Variants of a nanobody against a DUF3788 domain-containing protein

The target was a DUF3788 domain-containing protein from Bacillota, possibly a single domain of it, with this sequence: MYERMLDKAYQPTFDEFTVYCGNTREMFLNLDRFLTGELRSDKLLRFPYGNKYGWGYKYSIKSKHICDVFAEKDAFTVMIKLDNKRFESIYNDLLQYTREFIDYKYPCGDGGWIHYRVLSKEHMEDIKLILNKKVKPF

The starting nanobody, numbered sequentially and not by an antibody scheme, was: QWQLVESGGGLVQAGGSLRLSCTASGFTLRRYNVGWYRQTAGNEREWVAFILPLGSLTYADSVKGRFTISRDNAKNTVYLQMNSLKPEDTAVYYCAAENRPPYVDSHWGQGTPVTVSS

Predicted starting complex, target first:
């Protein structure tokens, strides 16, 4: 279920990464263009977390981490940390699906990490709201 | 010791209904993302519907408005009510439970076949 790219010895190309996302490929391509084009982030392919997470792209603006995106079979997951005030500012505008990730976040400082699995266009709309909230001045 | 057992599949006429059940033993479904996949011959499994630990639901576009997922925590069971069935819904339906992301471990049922005839 949502298998990750766990072979550290085989570094995927960008195209191989997007093909692995299967039926979410076009949504990932849209998100990548949003992150690099609109938000002006740089991306770096990594295998960061002890073979549990697999290959993902880290997106950052200068030295600021924005998110990681991990390829999954027919999905992808956006890993992002945001403070509680920023989450609260958009909470009522989000789908119940998205709110549950925020409600069940992994606490860290005055906020937490969410590992947000994208499966549909509506999920894409919500993750873009979250990303805008992280990047734009608060 | 962990088991997921599906039931309720079978043969049904187009426009008909079926209710699938998935009962867990050896673990408590409430703490898991629990859902249904389906697979037609020669194709990859596709997700159909999920229920998250706090009760949020999500559906594939192809089944929205026709299928309803629900959970009975007292019976440790997840249901898929399938209405207005179409021949393209013909598949083997699998129940699955996963730890929430980022955890990778998941549990699958053996599958229950559903055939929708025209």
């Amino acid at each position: 279920m949502y298998e990750r790219m766990l072979d550290k010895a085989y570094q995927p190309t960008f195209d191989e990464f997007t093909v692995y996302c299967g039926n979410t490929r076009e949504m990932f391509l849209n998100l990548d263009r949003f992150l690099t084009g609109e938000l002006r982030s740089d991306k770096l392919l990594r295998f960061p977390y002890g073979n549990k997470y697999g290959w993902g792209y880290k997106y950052s603006i200068k030295s600021k981490h924005i998110c990681d995106v991990f390829a999954e079979k027919d999905a992808f997951t956006v890993m992002i940390k945001l403070d509680n005030k920023r989450f609260e500012s958009i909470y009522n505008d989000l789908l119940q699906y998205t709110r549950e990730f925020i409600d069940y976040k992994y606490p860290c400082g005055d906020g937490g990490w969410i590992h947000y699995r994208v499966l549909s266009k509506e999920h894409m709309e919500d993750i873009k709201l979250i990303l805008n909230k992280k990047v734009k001045p608060f | 010791q962990w088991q997921l057992v599906e039931s309720g599949g079978g043969l049904v006429q187009a426009g008909g209904s079926l209710r699938l059940s998935c009962t867990a033993s050896g673990f408590t479904l409430r703490r898991y993302n629990v859902g249904w996949y389906r697979q037609t011959a020669g194709n990859e499994r596709e997700w159909v519907a999920f229920i998250l630990p706090l009760g949020s639901l999500t559906y594939a576009d192809s089944v929205k408005g026709r299928f309803t997922i629900s959970r009975d925590n007292a019976k440790n069971t997840v249901y898929l009510q399938m209405n207005s069935l179409k021949p393209e819904d013909t598949a083997v339906y699998y129940c699955a439970a996963e730890n929430r992301p980022p955890y990778v471990d998941s549990h699958w049922g053996q599958g229950t076949p559903v055939t929708v005839s025209s």

All structures and changes in binding described here came from computational predictions, and none was measured in an experiment.

The first variant carried P53Y and was far inferior to the starting sequence by the score. Pro53, in the binder's CDR2 loop, had rested against target Tyr104, and with tyrosine in its place the nanobody could not be positioned reliably. Proline is compact and restricts the backbone, so the larger ring may have crowded the target helix or changed the shape of the loop.

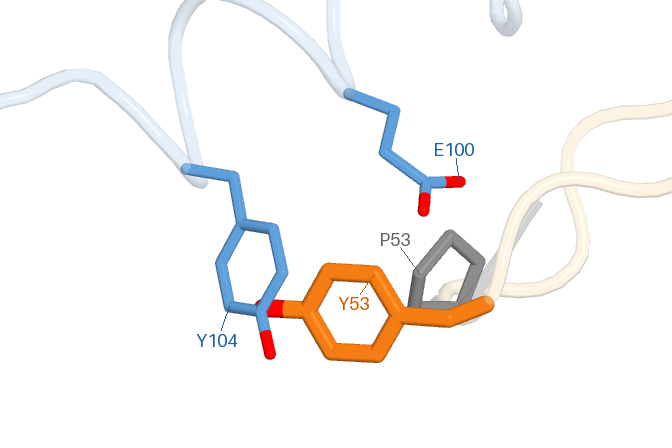
P53Y is shown near target Glu100 and Tyr104, with the old side chain in gray, the new one in orange and target residues in blue. Each close-up shows one of several predicted models, with close polar atoms joined by dashes; the text goes by what most predictions agree on, which may be fewer bonds.

With A96L+S106R, both in CDR3, predicted binding was improved. Binder Ala96 had lacked a steady contact, whereas Leu96 lay against target Tyr2. Binder Ser106 had touched target Met1, and the longer Arg106 reached Tyr2 and Glu3 and formed a hydrogen bond to the Tyr2 backbone, although it also approached the like charge of target Arg117. Elsewhere, binder Phe50 exchanged target Tyr2 for Leu119, binder Glu98 lost contact with Tyr2, and binder Arg100 lost a hydrogen bond to target Tyr106. Fuller coverage of the target's N-terminus probably outweighed these losses, though neither edit could be credited separately. This variant became the parent sequence.

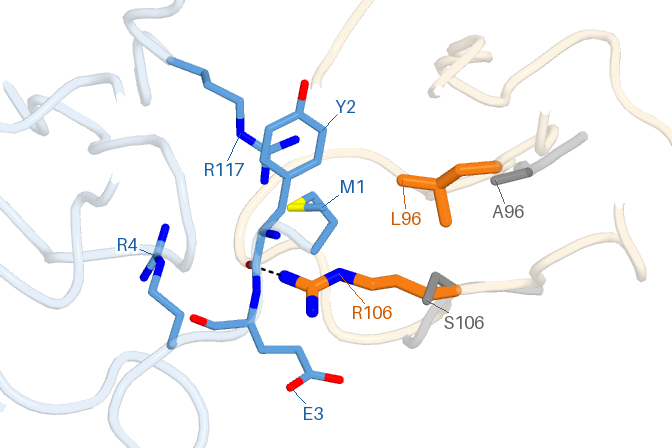
A96L+S106R is shown with target Met1, Tyr2, Glu3, Arg4 and Arg117.

The CDR2 edit L54R made the modelled interaction weaker. Binder Leu54 had packed against target Glu100 and Tyr104, with a hydrogen bond from its backbone to Glu100. The variant adopted a different pose, in which Arg54 had no consistent partner. Because the whole binder had moved, the contacts did not reveal whether arginine suited the original site.

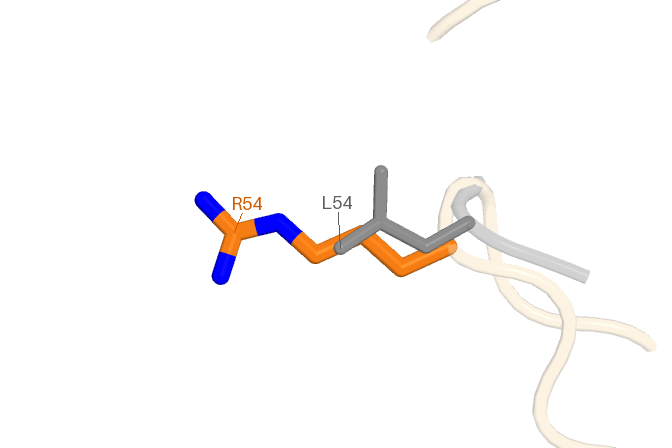
L54R is shown in an overlay of the two binders, with no target residue near enough to be drawn.

Predicted binding was greatly reduced by R100N in CDR3. In the parent sequence, Arg100 lay along target Tyr104 and Tyr106 and donated a hydrogen bond to the Tyr104 backbone. The variant gave no dependable model of the complex. Asparagine can also donate hydrogen bonds, but it probably lacked the reach and the surface to engage both tyrosines.

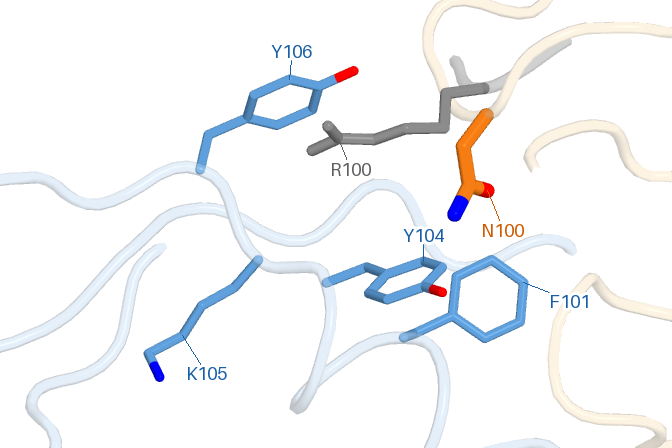
R100N is shown with target Phe101, Tyr104, Lys105 and Tyr106.

The paired CDR2 edits L57W+T58K gave a much weaker modelled interaction. Binder Leu57 had only grazed target Tyr97, while Thr58 had fitted against target Tyr97 and His123 and formed a hydrogen bond to the histidine. The placement of the variant was uncertain. The bulk of tryptophan, the exchange of a short hydroxyl side chain for a long charged one, or both could have been responsible.

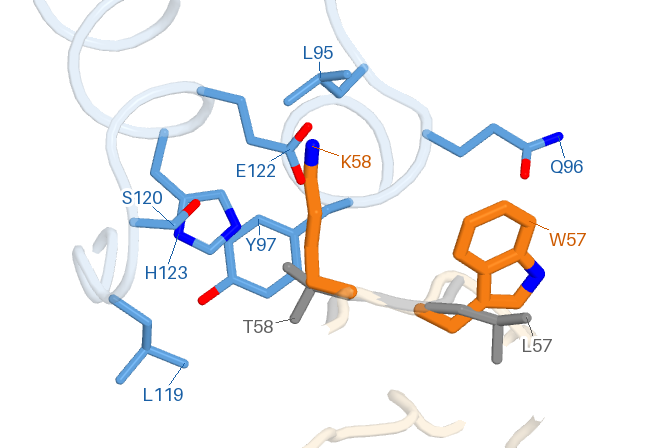
L57W+T58K is shown with target residues including Gln96, Tyr97, Glu122 and His123.

R100L+R106S was also far inferior to the parent sequence by the score. It removed two CDR3 arginines that had formed hydrogen bonds to the target backbone, Arg100 at Tyr104 and Arg106 at Tyr2, and no convincing bound arrangement remained. Serine at position 106 had been compatible with the starting complex, which cast suspicion on Leu100, whose side chain cannot form hydrogen bonds. The two effects were not separated, however.

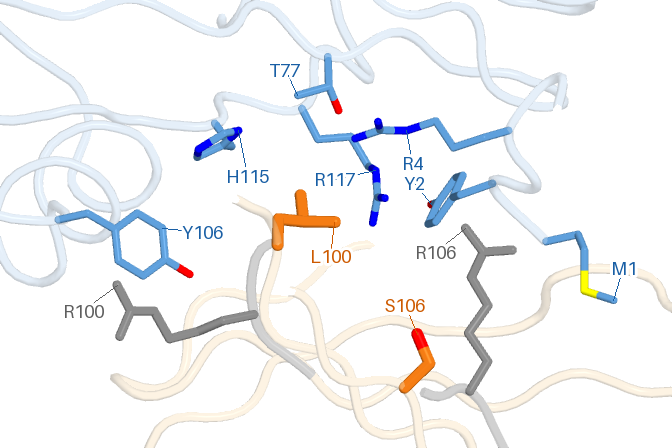
R100L+R106S is shown with target residues including Met1, Tyr2, Tyr106 and Arg117.

When P101E was introduced into CDR3, predicted binding was sharply reduced. The ring of binder Pro101 had sat against target His115, and its backbone had formed a hydrogen bond to target Tyr106. The variant's structure was too uncertain to assign new contacts. Glutamate may have loosened the turn formed by consecutive prolines, and it brought a charge to a site that had held a small nonpolar ring.

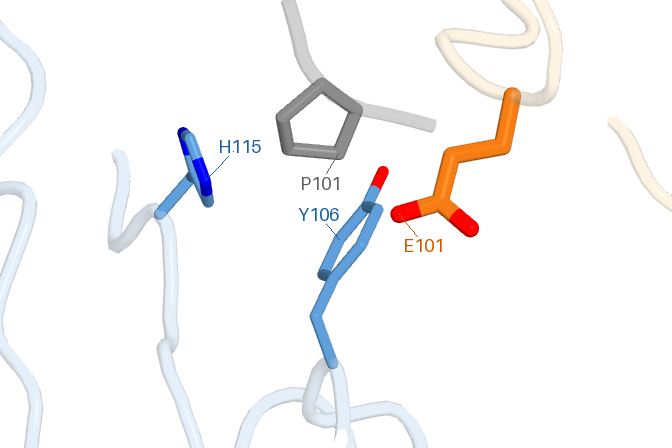
P101E is shown with target Tyr106 and His115.

The variant E98D+R100G was inferior by the score. In the parent sequence, CDR3 residue Glu98 formed a salt bridge with target Arg117, and Arg100 engaged target Tyr104 and Tyr106. With both side chains shortened, the nanobody docked differently: Asp98 paired with target Arg25 but lay near the like charge of target Asp15, which Gly100 scarcely reached. These contacts appeared to be a poor substitute for the original ones.

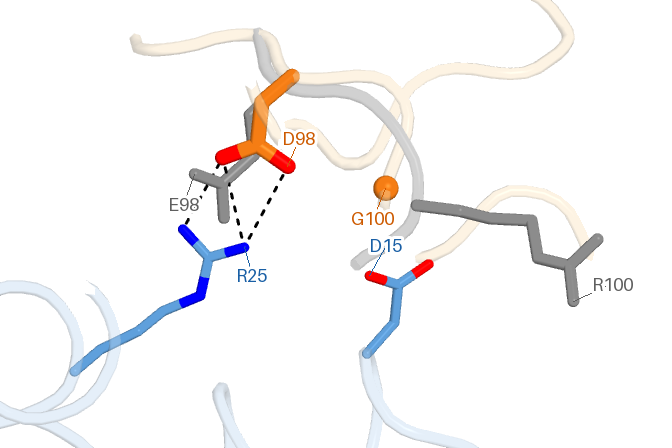
E98D+R100G is shown in an overlay of the two binders, with target Asp15 and Arg25.

The modelled interaction became much weaker with S56H. Ser56 of CDR2 had nestled against target Gln96 and Glu100, forming hydrogen bonds to the Gln96 backbone and, through both its side chain and its backbone, to Glu100. No reliable pose was found for the variant, suggesting that an imidazole ring could not fit where the small hydroxyl group had been.

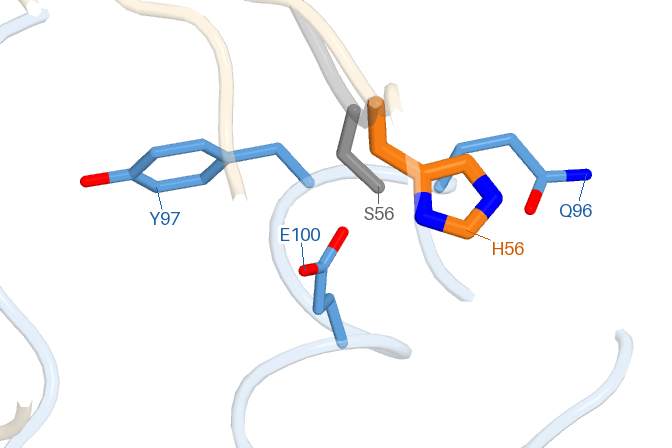
S56H is shown with target Gln96, Tyr97 and Glu100.

F50L, at the start of CDR2, was far superior to the parent sequence by the score. Binder Phe50 had leaned on target Leu119, whereas Leu50 made only glancing contact with Leu119 and Tyr97. The contacts alone did not explain so large a gain. One possibility was that a smaller hydrophobic side chain let the surrounding surfaces settle together more easily. The edit joined A96L+S106R in the parent sequence.

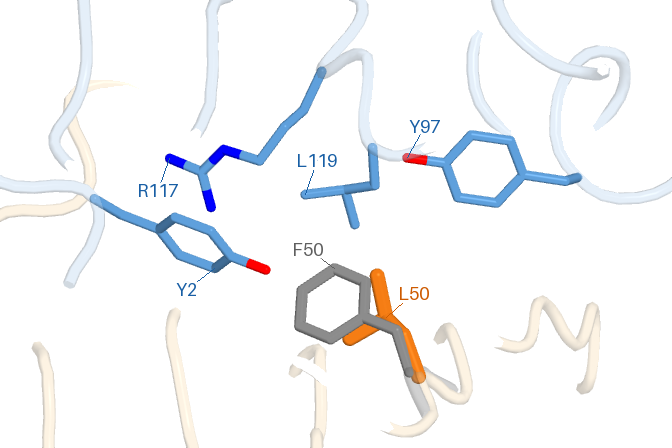
F50L is shown with target Tyr2, Tyr97, Arg117 and Leu119.

With L52H, predicted binding was greatly reduced. Leu52 of CDR2 had been seated among Tyr97, Glu100 and Phe101 on a target helix, and the variant could not be docked with confidence. This largely aromatic patch probably favored an aliphatic side chain over a polar ring whose nitrogens need hydrogen-bonding partners.

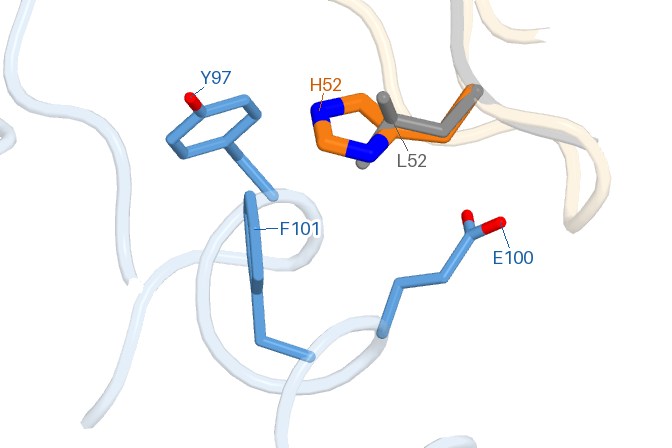
L52H is shown with target Tyr97, Glu100 and Phe101.

S56V left the modelled interaction far weaker than that of the parent sequence. Binder Ser56 had again been hydrogen-bonded to target Gln96 and Glu100, and the variant had no well-defined bound position. Valine is much smaller than histidine, but it is branched and has no hydroxyl. Together, the two edits at this position suggested a need for both the small size and the hydrogen bonding of serine.

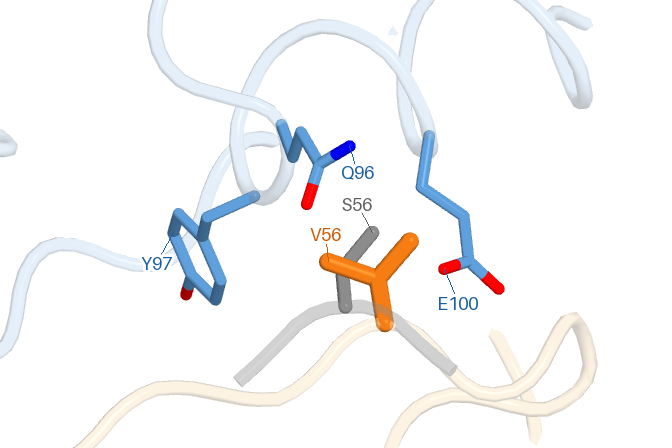
S56V is shown with target Gln96, Tyr97 and Glu100.

The CDR3 variant R100P was far inferior by the score. In the current parent sequence Arg100 lay against target Tyr106, which Pro100 only brushed. The loss of side-chain reach was a likely cause, and proline may also have constrained the loop unfavorably.

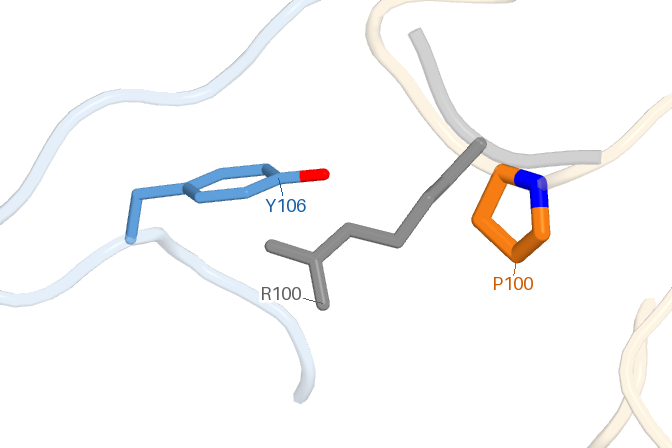
R100P is shown with target Tyr106.

L54R was tried again, now alongside F50L, and predicted binding was improved. Binder Arg54 preserved the backbone hydrogen bond to target Glu100 and the packing against Glu100 and Tyr104, and it added a salt bridge to target Asp103. Its aliphatic stem apparently stood in for leucine while its charged tip reached the carboxylate. The earlier L54R variant differed only in having Phe50, so Leu50 may have stabilized the pose enough to accommodate the arginine. The edit was carried into the parent sequence.

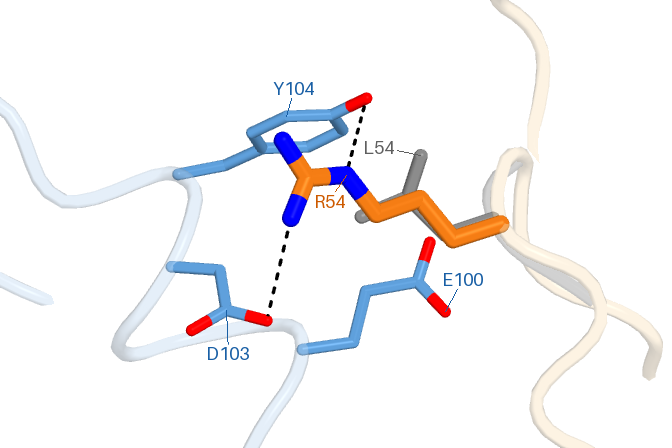
L54R is shown with target Glu100, Asp103 and Tyr104.

Y103P made the modelled interaction much weaker. Tyr103 of CDR3 had contacted target Thr77 and Arg117 and formed a hydrogen bond to the backbone of target His115. The variant took up another pose, with no lasting contact from Pro103. Proline presumably could not replace the broad ring and its hydrogen bond on the target's strands, and it may have bent the loop.

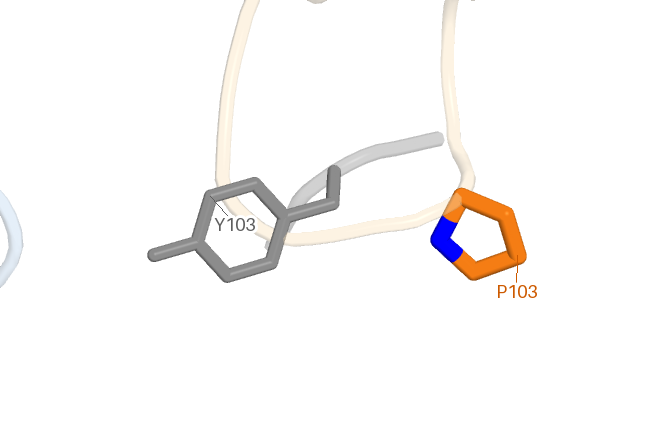
Y103P is shown in an overlay of the two binders, with no target residue near enough to be drawn.

The best design of the series carried F50L+L54R+A96L+S106R. It was far superior to the starting sequence by the score, and its interface was predicted with confidence. Its sequence was: QWQLVESGGGLVQAGGSLRLSCTASGFTLRRYNVGWYRQTAGNEREWVALILPRGSLTYADSVKGRFTISRDNAKNTVYLQMNSLKPEDTAVYYCLAENRPPYVDRHWGQGTPVTVSS

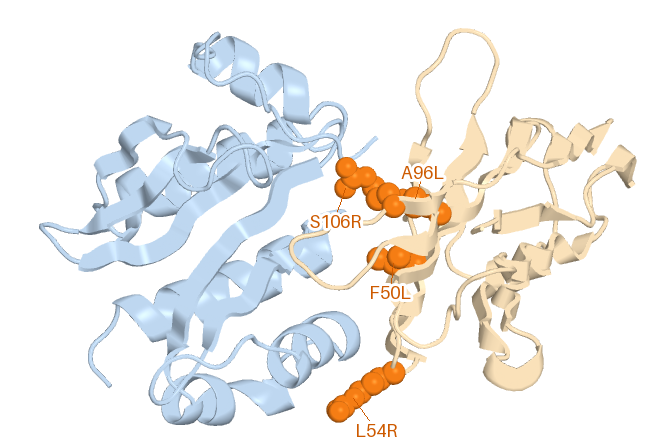
The whole final complex is shown with the target in pale blue, the binder in pale orange and the side chains that differ from the start as orange spheres.

Along the target helix from Gln96 to Tyr104, the predictions favored a closely fitting CDR2, with hydrophobic Leu52, compact Pro53 and small, hydrogen-bonding Ser56. They preferred leucine to phenylalanine at binder position 50, and only with that leucine did they favor Arg54 opposite target Asp103. In CDR3 they favored the long Arg100 beside target Tyr104 and Tyr106, Pro101 against target His115, and aromatic Tyr103 over target Thr77 and Arg117. Binder Leu96 and Arg106 were favored as a pair around target Tyr2. Binder Thr58 beside target His123 and binder Glu98 opposite target Arg117 also seemed worth keeping, although each was changed only together with another residue. The predictions argued against added bulk at binder positions 53 and 56, a polar ring at 52, a negative charge at 101, shorter side chains at 100, and proline at 103.